# Reading a nanobody interface on a DinB-like protein

The target is a DinB-like domain-containing protein from Chloroflexota bacteria. Its binding site is built mostly from helices, with a few loop residues, and mixes acidic side chains with tryptophans, histidines and small nonpolar groups.

Target sequence: MDKATLIRRIHEERERLLQALEGLSPEEMTDVPVVGEWTVKDILAHLAVWQGRLITALFQLEQGRRPKDLELSPAEVDALNARIYREQKDRPLERVLADLHGTFQQLLRRLERFSDADLTQPGRFPGLAGPLWELIASETYEHDAEHRVDIERWRAARRGSPGG

The binder is a 120-residue nanobody that meets this site with its three variable loops, CDR1, CDR2 and CDR3.

Starting sequence: QVQLVESGGGLVQAGGSLRLSCAASGSDFRFKIMGWYRQAPGKQRELVAAITGYGSTDYGDFVKGRFTISRGNAKNTVYLQMNSLSVEDTAVYYCAARPFLELLGEFDYWGQGTQVTVSS

In silico complex, binder last:
Amino acid sequence: MDKATLIRRIHEERERLLQALEGLSPEEMTDVPVVGEWTVKDILAHLAVWQGRLITALFQLEQGRRPKDLELSPAEVDALNARIYREQKDRPLERVLADLHGTFQQLLRRLERFSDADLTQPGRFPGLAGPLWELIASETYEHDAEHRVDIERWRAARRGSPGG
Amino acid sequence: QVQLVESGGGLVQAGGSLRLSCAASGSDFRFKIMGWYRQAPGKQRELVAAITGYGSTDYGDFVKGRFTISRGNAKNTVYLQMNSLSVEDTAVYYCAARPFLELLGEFDYWGQGTQVTVSS
């Protein structure tokens, strides 16, 4: 996948994610569980934190280093996600939205530094099993799409429920 | 709809080897963590191995270097190479996968399981 296509997909899926939030009140975004105990705000904070970690990982790859996040075991990922949830739980919705937007813009600026060859050729970066675009896709539009589906499923279930 | 399909189980003599395979279908995205669990009759289900999308792994303590989990070339495919099998490894082995949203290490998707029987 070349850079132009990758960036277009990142924008498209972020737009779909934001469209899935249209019409929700701040209270619906902060007080109502969507998946398990996680609210919309918790999901967005989670996305913002992982986008920030992707930016750091891209910087480390540029320095010829294997990003530390690629070395996290399954148990360590679980512990990290639980810590993110606890640390972000009390962050105001407005701040979470600003984080989400800010990390998205910073990510796009960082992506400009990579060539099409950097993104598509396997073996360009230490410790990556495949081409860099796959890592970026996994941590950007695939991650956004996963949570968009969760949010859409939750909203559909609420529309089918009797008034409460 | 997500479905996980295991294959490669069967009967093997102690000291032998088996390779289990699992493929997930019906998902538009890669699962961040996939793994293998097992359950022997009368026992609780226990972790055998888990692997991230980047190749980092966890193993149950009883594995002791005998088993290796790996990801396949196809999206959402994992293997479990089991060597030096003993009778204590007899169990139903389940493939499992989870989206990133699961808190506290829970898995959302499970296969039907494949029987591994190790004879003495």

Numbering runs sequentially along each chain and follows no antibody scheme. Every structure and binding outcome here comes from computational prediction, and none has been measured. Each candidate adds mutations to the best design so far and is compared with it.

## Candidate 1: p.Phe100His

In CDR3, Phe100 rests against the target's His46, Trp50 and His143, while its backbone hydrogen bonds to Glu146.

With histidine, predicted binding is about the same, so the starting design stays. The new ring loses Trp50 but keeps the other contacts. Its backbone also reaches target Asn81, and binder Leu101 picks up target Ile43. These gains may offset the loss.

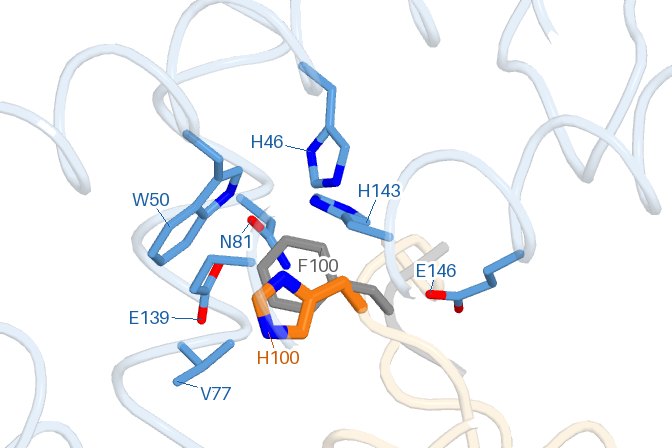
p.Phe100His, with the old side chain in gray, the new one in orange, and target residues including His46, Trp50 and His143 in blue. These views use one predicted model apiece and draw its polar contacts as dashes; the description keeps to bonds found in a majority of the models.

## Candidate 2: p.Ile33Val and p.Gly105His

Ile33 in CDR1 leans on target Pro74, while Gly105 in CDR3 has no consistent partner.

The pair is predicted to bind worse and is dropped. The nanobody cannot be placed reliably, leaving no new contacts to inspect. A shorter valine might cover Pro74 less well, but either mutation could be responsible.

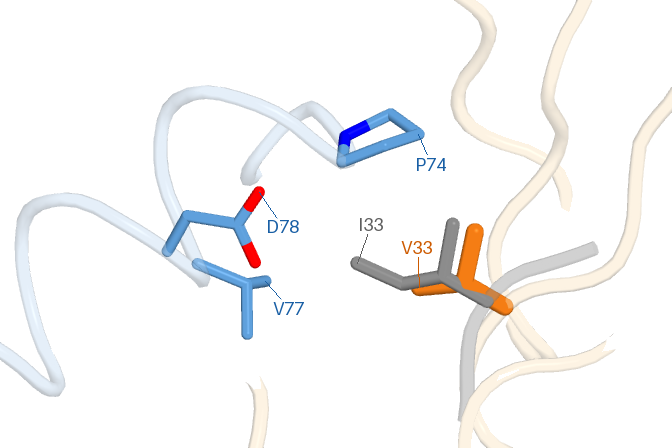
p.Ile33Val beside target Pro74, Val77 and Asp78.

## Candidate 3: p.Ser56Asp and p.Leu101Tyr

Ser56 in CDR2 hydrogen bonds to the target backbone at Leu70, Glu71 and Leu72. Leu101 in CDR3 touches target Trp38 and His147.

These mutations are predicted to destabilize the complex severely, and neither is kept. No trustworthy arrangement emerges. Aspartate may be repelled near Glu71, or tyrosine may be too bulky for leucine's place.

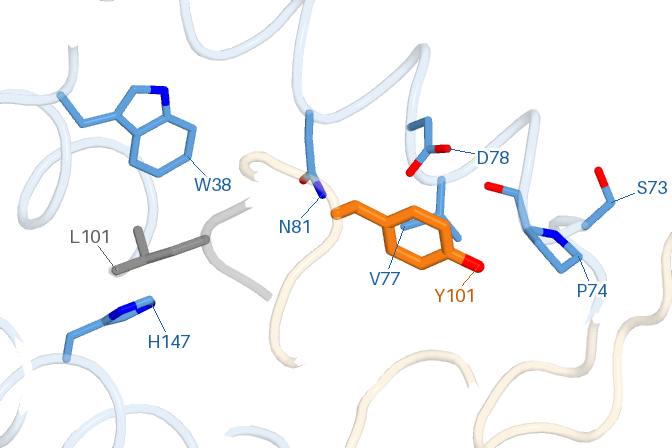
p.Leu101Tyr, overlaid on the earlier design's pose, with target residues including Trp38 and His147.

## Candidate 4: p.Ser56Pro and p.Gly105Arg

Proline removes the Ser56 hydroxyl from beside the target backbone at Leu70 to Leu72. Arginine adds a long side chain where Gly105 makes no lasting contact.

This candidate is predicted to bind better and becomes the best design so far. Pro56 sits against target Glu71 and Leu72, and Arg105 reaches target Val35. Binder Thr52 gains target Ser73, while binder Lys32 loses a hydrogen bond to target Ser138. Proline may stiffen CDR2, and arginine may suit the acidic surface, but their contributions cannot be separated.

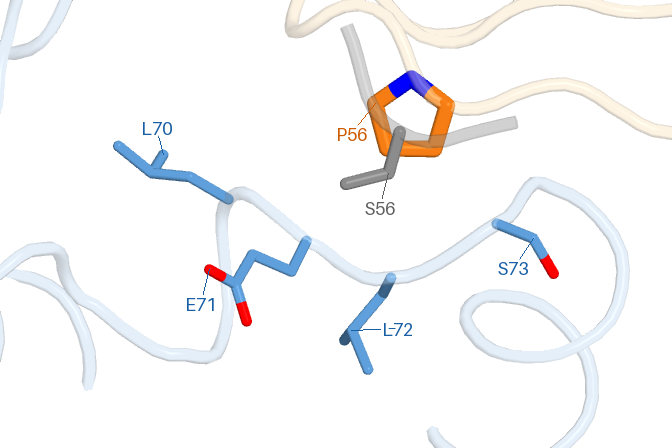
p.Ser56Pro alongside target Leu70, Glu71, Leu72 and Ser73.

## Candidate 5: p.Glu102Gly

Glu102 in CDR3 only grazes the target's Trp38 and Asp78.

Removing its side chain is predicted to stabilize the complex, and the mutation is carried forward. Gly102 itself hardly meets Asp78, so new contacts do not explain the gain. More likely, it helps to take a negative charge away from an acidic neighbor.

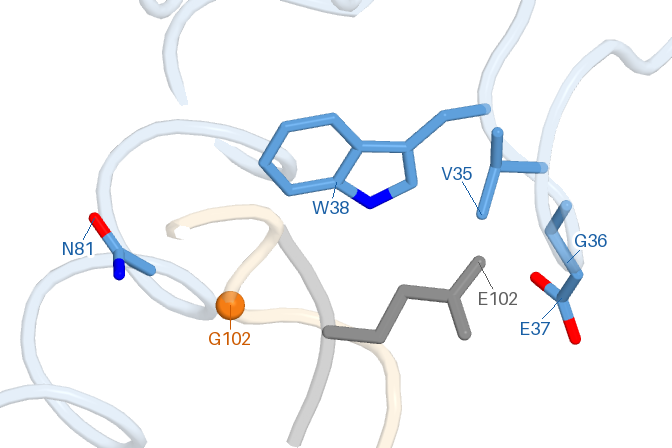
p.Glu102Gly near target Glu37, Trp38 and Asn81.

## Candidate 6: p.Phe29Asp and p.Ile33Tyr

Both positions lie in CDR1. Phe29 covers target Glu142, Ala145 and Glu146, and Ile33 now touches target Pro74 and Val77.

The candidate is predicted to bind far worse and is set aside, with its position on the target unresolved. Aspartate could be repelled by the glutamates, and tyrosine could crowd the spot that isoleucine fills.

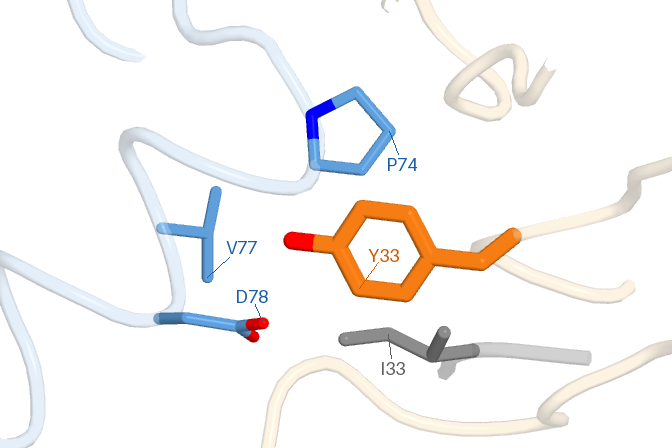
p.Ile33Tyr with target Pro74, Val77 and Asp78.

## Candidate 7: p.Pro56Ser and p.Pro99Arg

Pro56, which lies against target Glu71 and Leu72, returns to serine. Pro99 in CDR3 contacts target Glu146.

Together the mutations are predicted to destabilize the complex, so both prolines stay. Ser56 hydrogen bonds to the target backbone at Leu70 and Glu71. Arg99 keeps Glu146 and forms a salt bridge with target Asp150, but also approaches the positive target Arg153. Binder Lys32 loses its packing against target Ser138. Repulsion or looser loops may outweigh the new bonds.

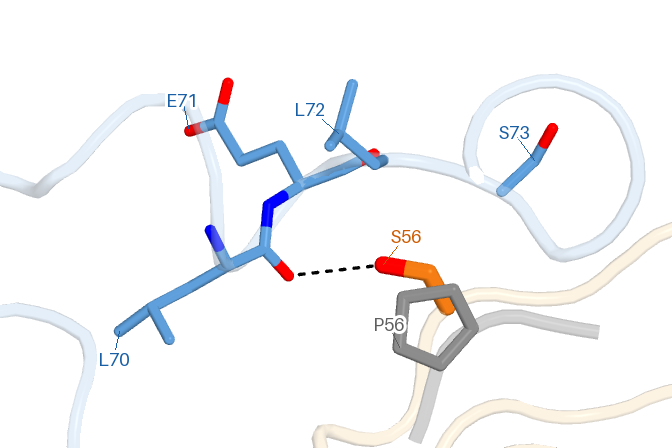
p.Pro56Ser next to target Leu70 through Ser73.

## Candidate 8: p.Gly102Gln

Gly102 in CDR3 has only a glancing contact with target Asp78.

Glutamine leaves predicted binding essentially unchanged, and glycine is retained. Gln102 merely brushes target Asp78 and Asn81. Because glutamine is about the size of glutamate but neutral, this suggests that the earlier gain comes from losing the charge more than from glycine's small size.

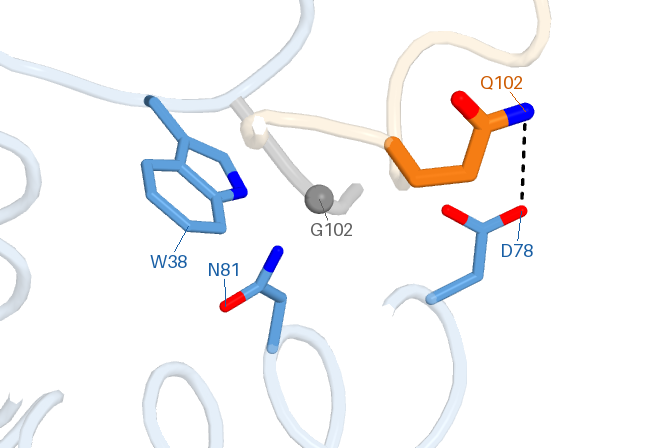
p.Gly102Gln near target Trp38, Asp78 and Asn81.

## Candidate 9: p.Lys32Tyr and p.Gly53Asn

Lys32 in CDR1 lies against target Ser138 and hydrogen bonds to its backbone. Gly53 in CDR2 has no regular contact.

The combination is predicted to bind better, making it the best design so far. The nanobody shifts, and Asn53 hydrogen bonds to Ser138 while Tyr32 finds no stable partner. Binder Arg30 gains packing against target Trp133 and Glu134, plus a salt bridge to the latter. Binder Phe29 leaves target Glu146, and binder Leu101 stops packing against target Trp38 and His147. The benefit may come from this wider rearrangement, and neither mutation can take sole credit.

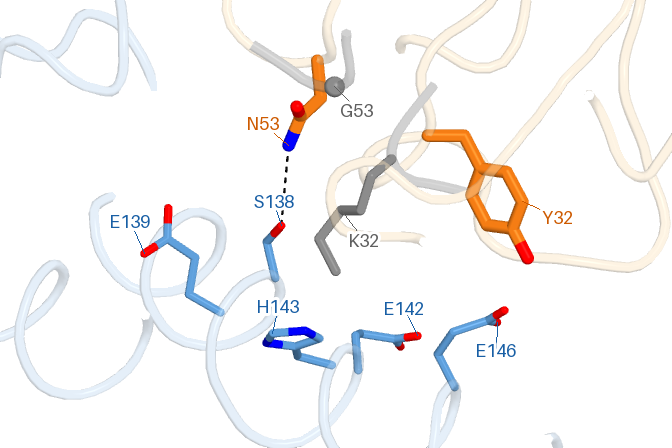
p.Lys32Tyr and p.Gly53Asn with target Ser138, Glu139 and Glu142.

## Candidate 10: p.Asp58Thr and p.Arg98Gly

Asp58 in CDR2 touches target Pro74 and Ala75, and hydrogen bonds to Ser73 and the Ala75 backbone. Arg98 in CDR3 forms a salt bridge with target Asp78.

The complex is predicted to be strongly destabilized, and both mutations are discarded. Thr58 preserves the aspartate's contacts, but Gly98 loses the bridge. As the nanobody moves, its Asn53, Leu101 and Leu103 lose links to target Ser138, His147 and Val35, respectively. The missing salt bridge is the likelier cause, though it is not tested alone.

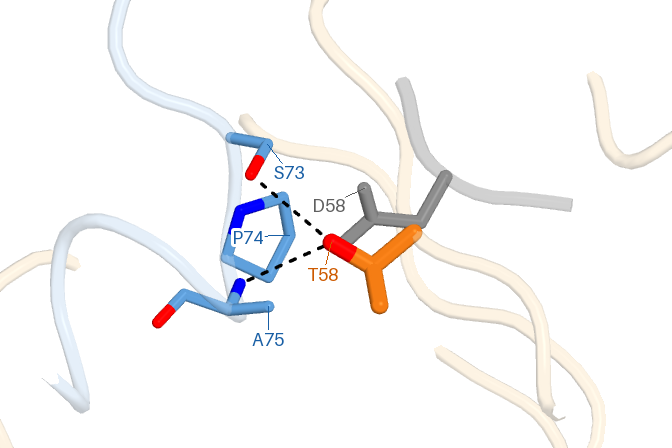
p.Asp58Thr beside target Ser73, Pro74 and Ala75.

## Candidate 11: p.Thr57Ser

Thr57 in CDR2 skims target Ser73 and Pro74. Serine differs from it by one methyl group.

This nanobody is predicted to bind far worse, so threonine stays. No dependable model of the complex results, and the old contacts do not explain so large an effect. Threonine's branched side chain may help hold the loop's shape.

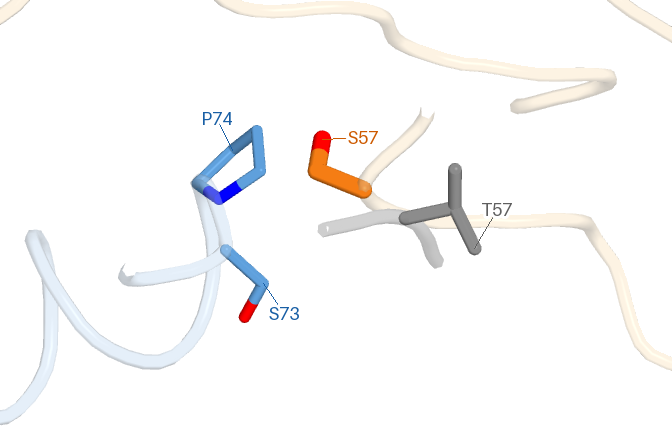
p.Thr57Ser near target Ser73 and Pro74.

## Candidate 12: p.Leu101Arg

In the best design so far, Leu101 of CDR3 nestles against target Trp50 and His143, with backbone hydrogen bonds to target His46 and His147.

Arginine is predicted to destabilize the complex and is not adopted. It keeps the packing and adds a salt bridge to target Glu139, but loses those backbone bonds. Binder Gly102 gains a backbone bond to target Glu146, and binder Asp108 no longer sits near that like charge. Leucine's fit and backbone placement appear to matter more than these gains.

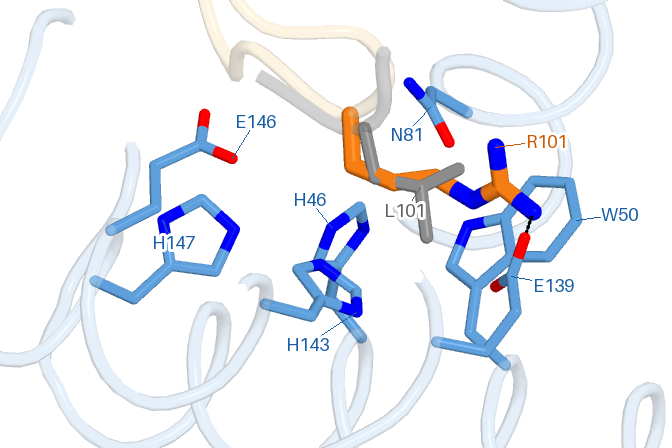
p.Leu101Arg among target His46, Trp50, Glu139, His143 and His147.

## Candidate 13: p.Thr52Ile

Thr52 in CDR2 presses against target Ser73 and Pro74.

With isoleucine, the design is predicted to bind much worse, and threonine is kept. Ile52 touches the same residues, but neighboring Asn53 loses its hydrogen bond to target Ser138. A larger side chain without the hydroxyl may disturb the loop's local geometry.

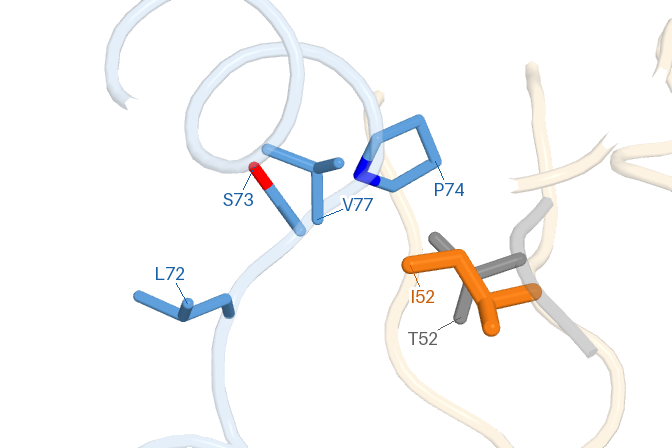
p.Thr52Ile with target Leu72, Ser73, Pro74 and Val77.

## Candidate 14: p.Leu101Val and p.Leu103Gln

Leu101 contacts target Trp50 and His143 and bonds through its backbone to His46 and His147. Farther along CDR3, Leu103 fits among target Val35, Trp38, Ile43, His46 and His147.

These replacements are predicted to destabilize the complex greatly, so both leucines remain. Val101 keeps the packing without the backbone bonds, and Gln103 retains only Val35. Binder Phe100 gains target Trp50, but binder Leu104 and Arg105 lose target Val35 and Asp78, respectively. Polar glutamine probably suits this largely nonpolar patch poorly, although valine may share the blame.

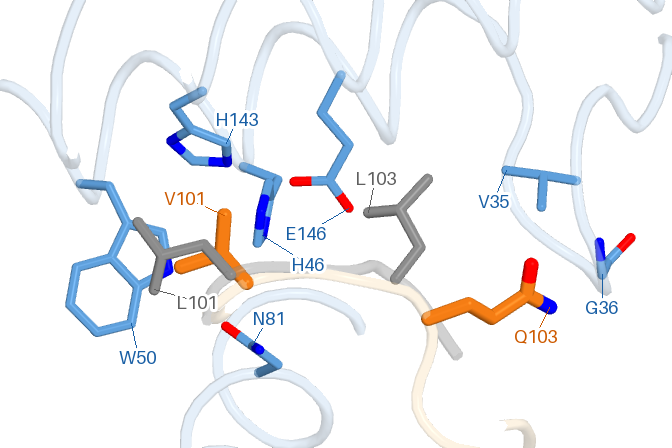
p.Leu101Val and p.Leu103Gln with target Val35, His46, Trp50 and His143.

## Candidate 15: p.Phe31Trp and p.Leu103Pro

Phe31 in CDR1 lies across target Glu134, Ala137, Ser138 and Glu142. Leu103 occupies the target patch around Trp38 and Ile43.

The pair is predicted to bind worse and is left behind. Trp31 loses Ala137 but hydrogen bonds to Glu142, while Pro103 holds only target Val35 and Trp38. Binder Gly102 and Arg105 gain contacts, whereas Arg30 and Asp58 lose some packing and Asn53 loses its bond to target Ser138. Reduced coverage by proline is one plausible cause, and the larger tryptophan ring is another.

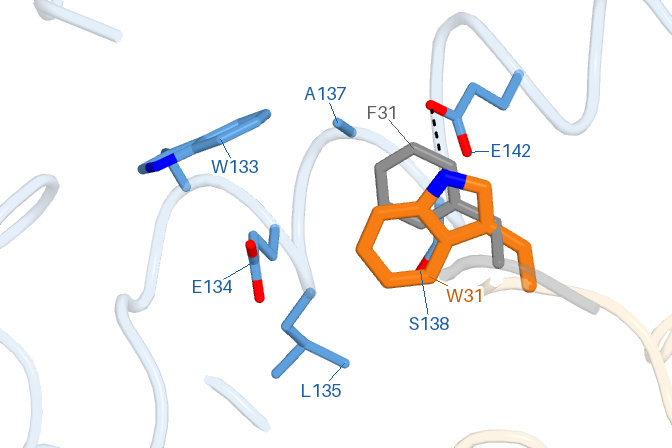
p.Phe31Trp against target Glu134, Ala137, Ser138 and Glu142.

## What this target wants from a binder

The overall best is candidate 9, which carries p.Lys32Tyr, p.Gly53Asn, p.Ser56Pro, p.Glu102Gly and p.Gly105Arg. It is predicted to bind far better than the starting design, and its interface is modelled with confidence.

Final sequence: QVQLVESGGGLVQAGGSLRLSCAASGSDFRFYIMGWYRQAPGKQRELVAAITNYGPTDYGDFVKGRFTISRGNAKNTVYLQMNSLSVEDTAVYYCAARPFLGLLREFDYWGQGTQVTVSS

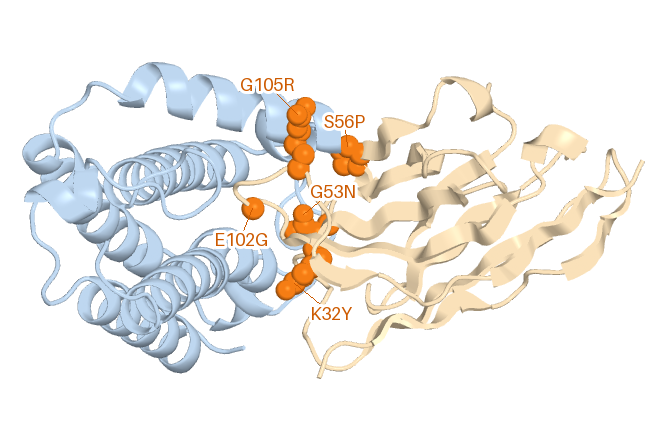
The whole final complex, with the target in pale blue, the binder in pale orange, and side chains that differ from the start as orange spheres.

In CDR3, the predictions favor leucines at 101 and 103 against the target's tryptophans and histidines, with the backbone at 101 placed for hydrogen bonding. Position 102 does better neutral, and position 100 accepts phenylalanine or histidine, at least in the starting design.

In CDR2, they favor threonines at 52 and 57, where even modest substitutions are costly. Pro56 and Asp58 follow the target stretch from Glu71 to Ala75, while Asn53 and Tyr54 offer hydrogen bonds to target Ser138 and Glu139. CDR1 supplies nonpolar packing through Phe31 and Ile33.

Positive side chains appear useful where they meet an acid without disturbing the fit: binder Arg98 pairs with target Asp78, and binder Arg30 and framework Lys75 with target Glu134. Many of these preferences rest on paired mutations or on contacts alone, so they remain tentative. On balance, the predictions favor avoiding added negative charge near the target's acids, preserving the nonpolar contacts, and never assuming that a new salt bridge repays lost backbone hydrogen bonds.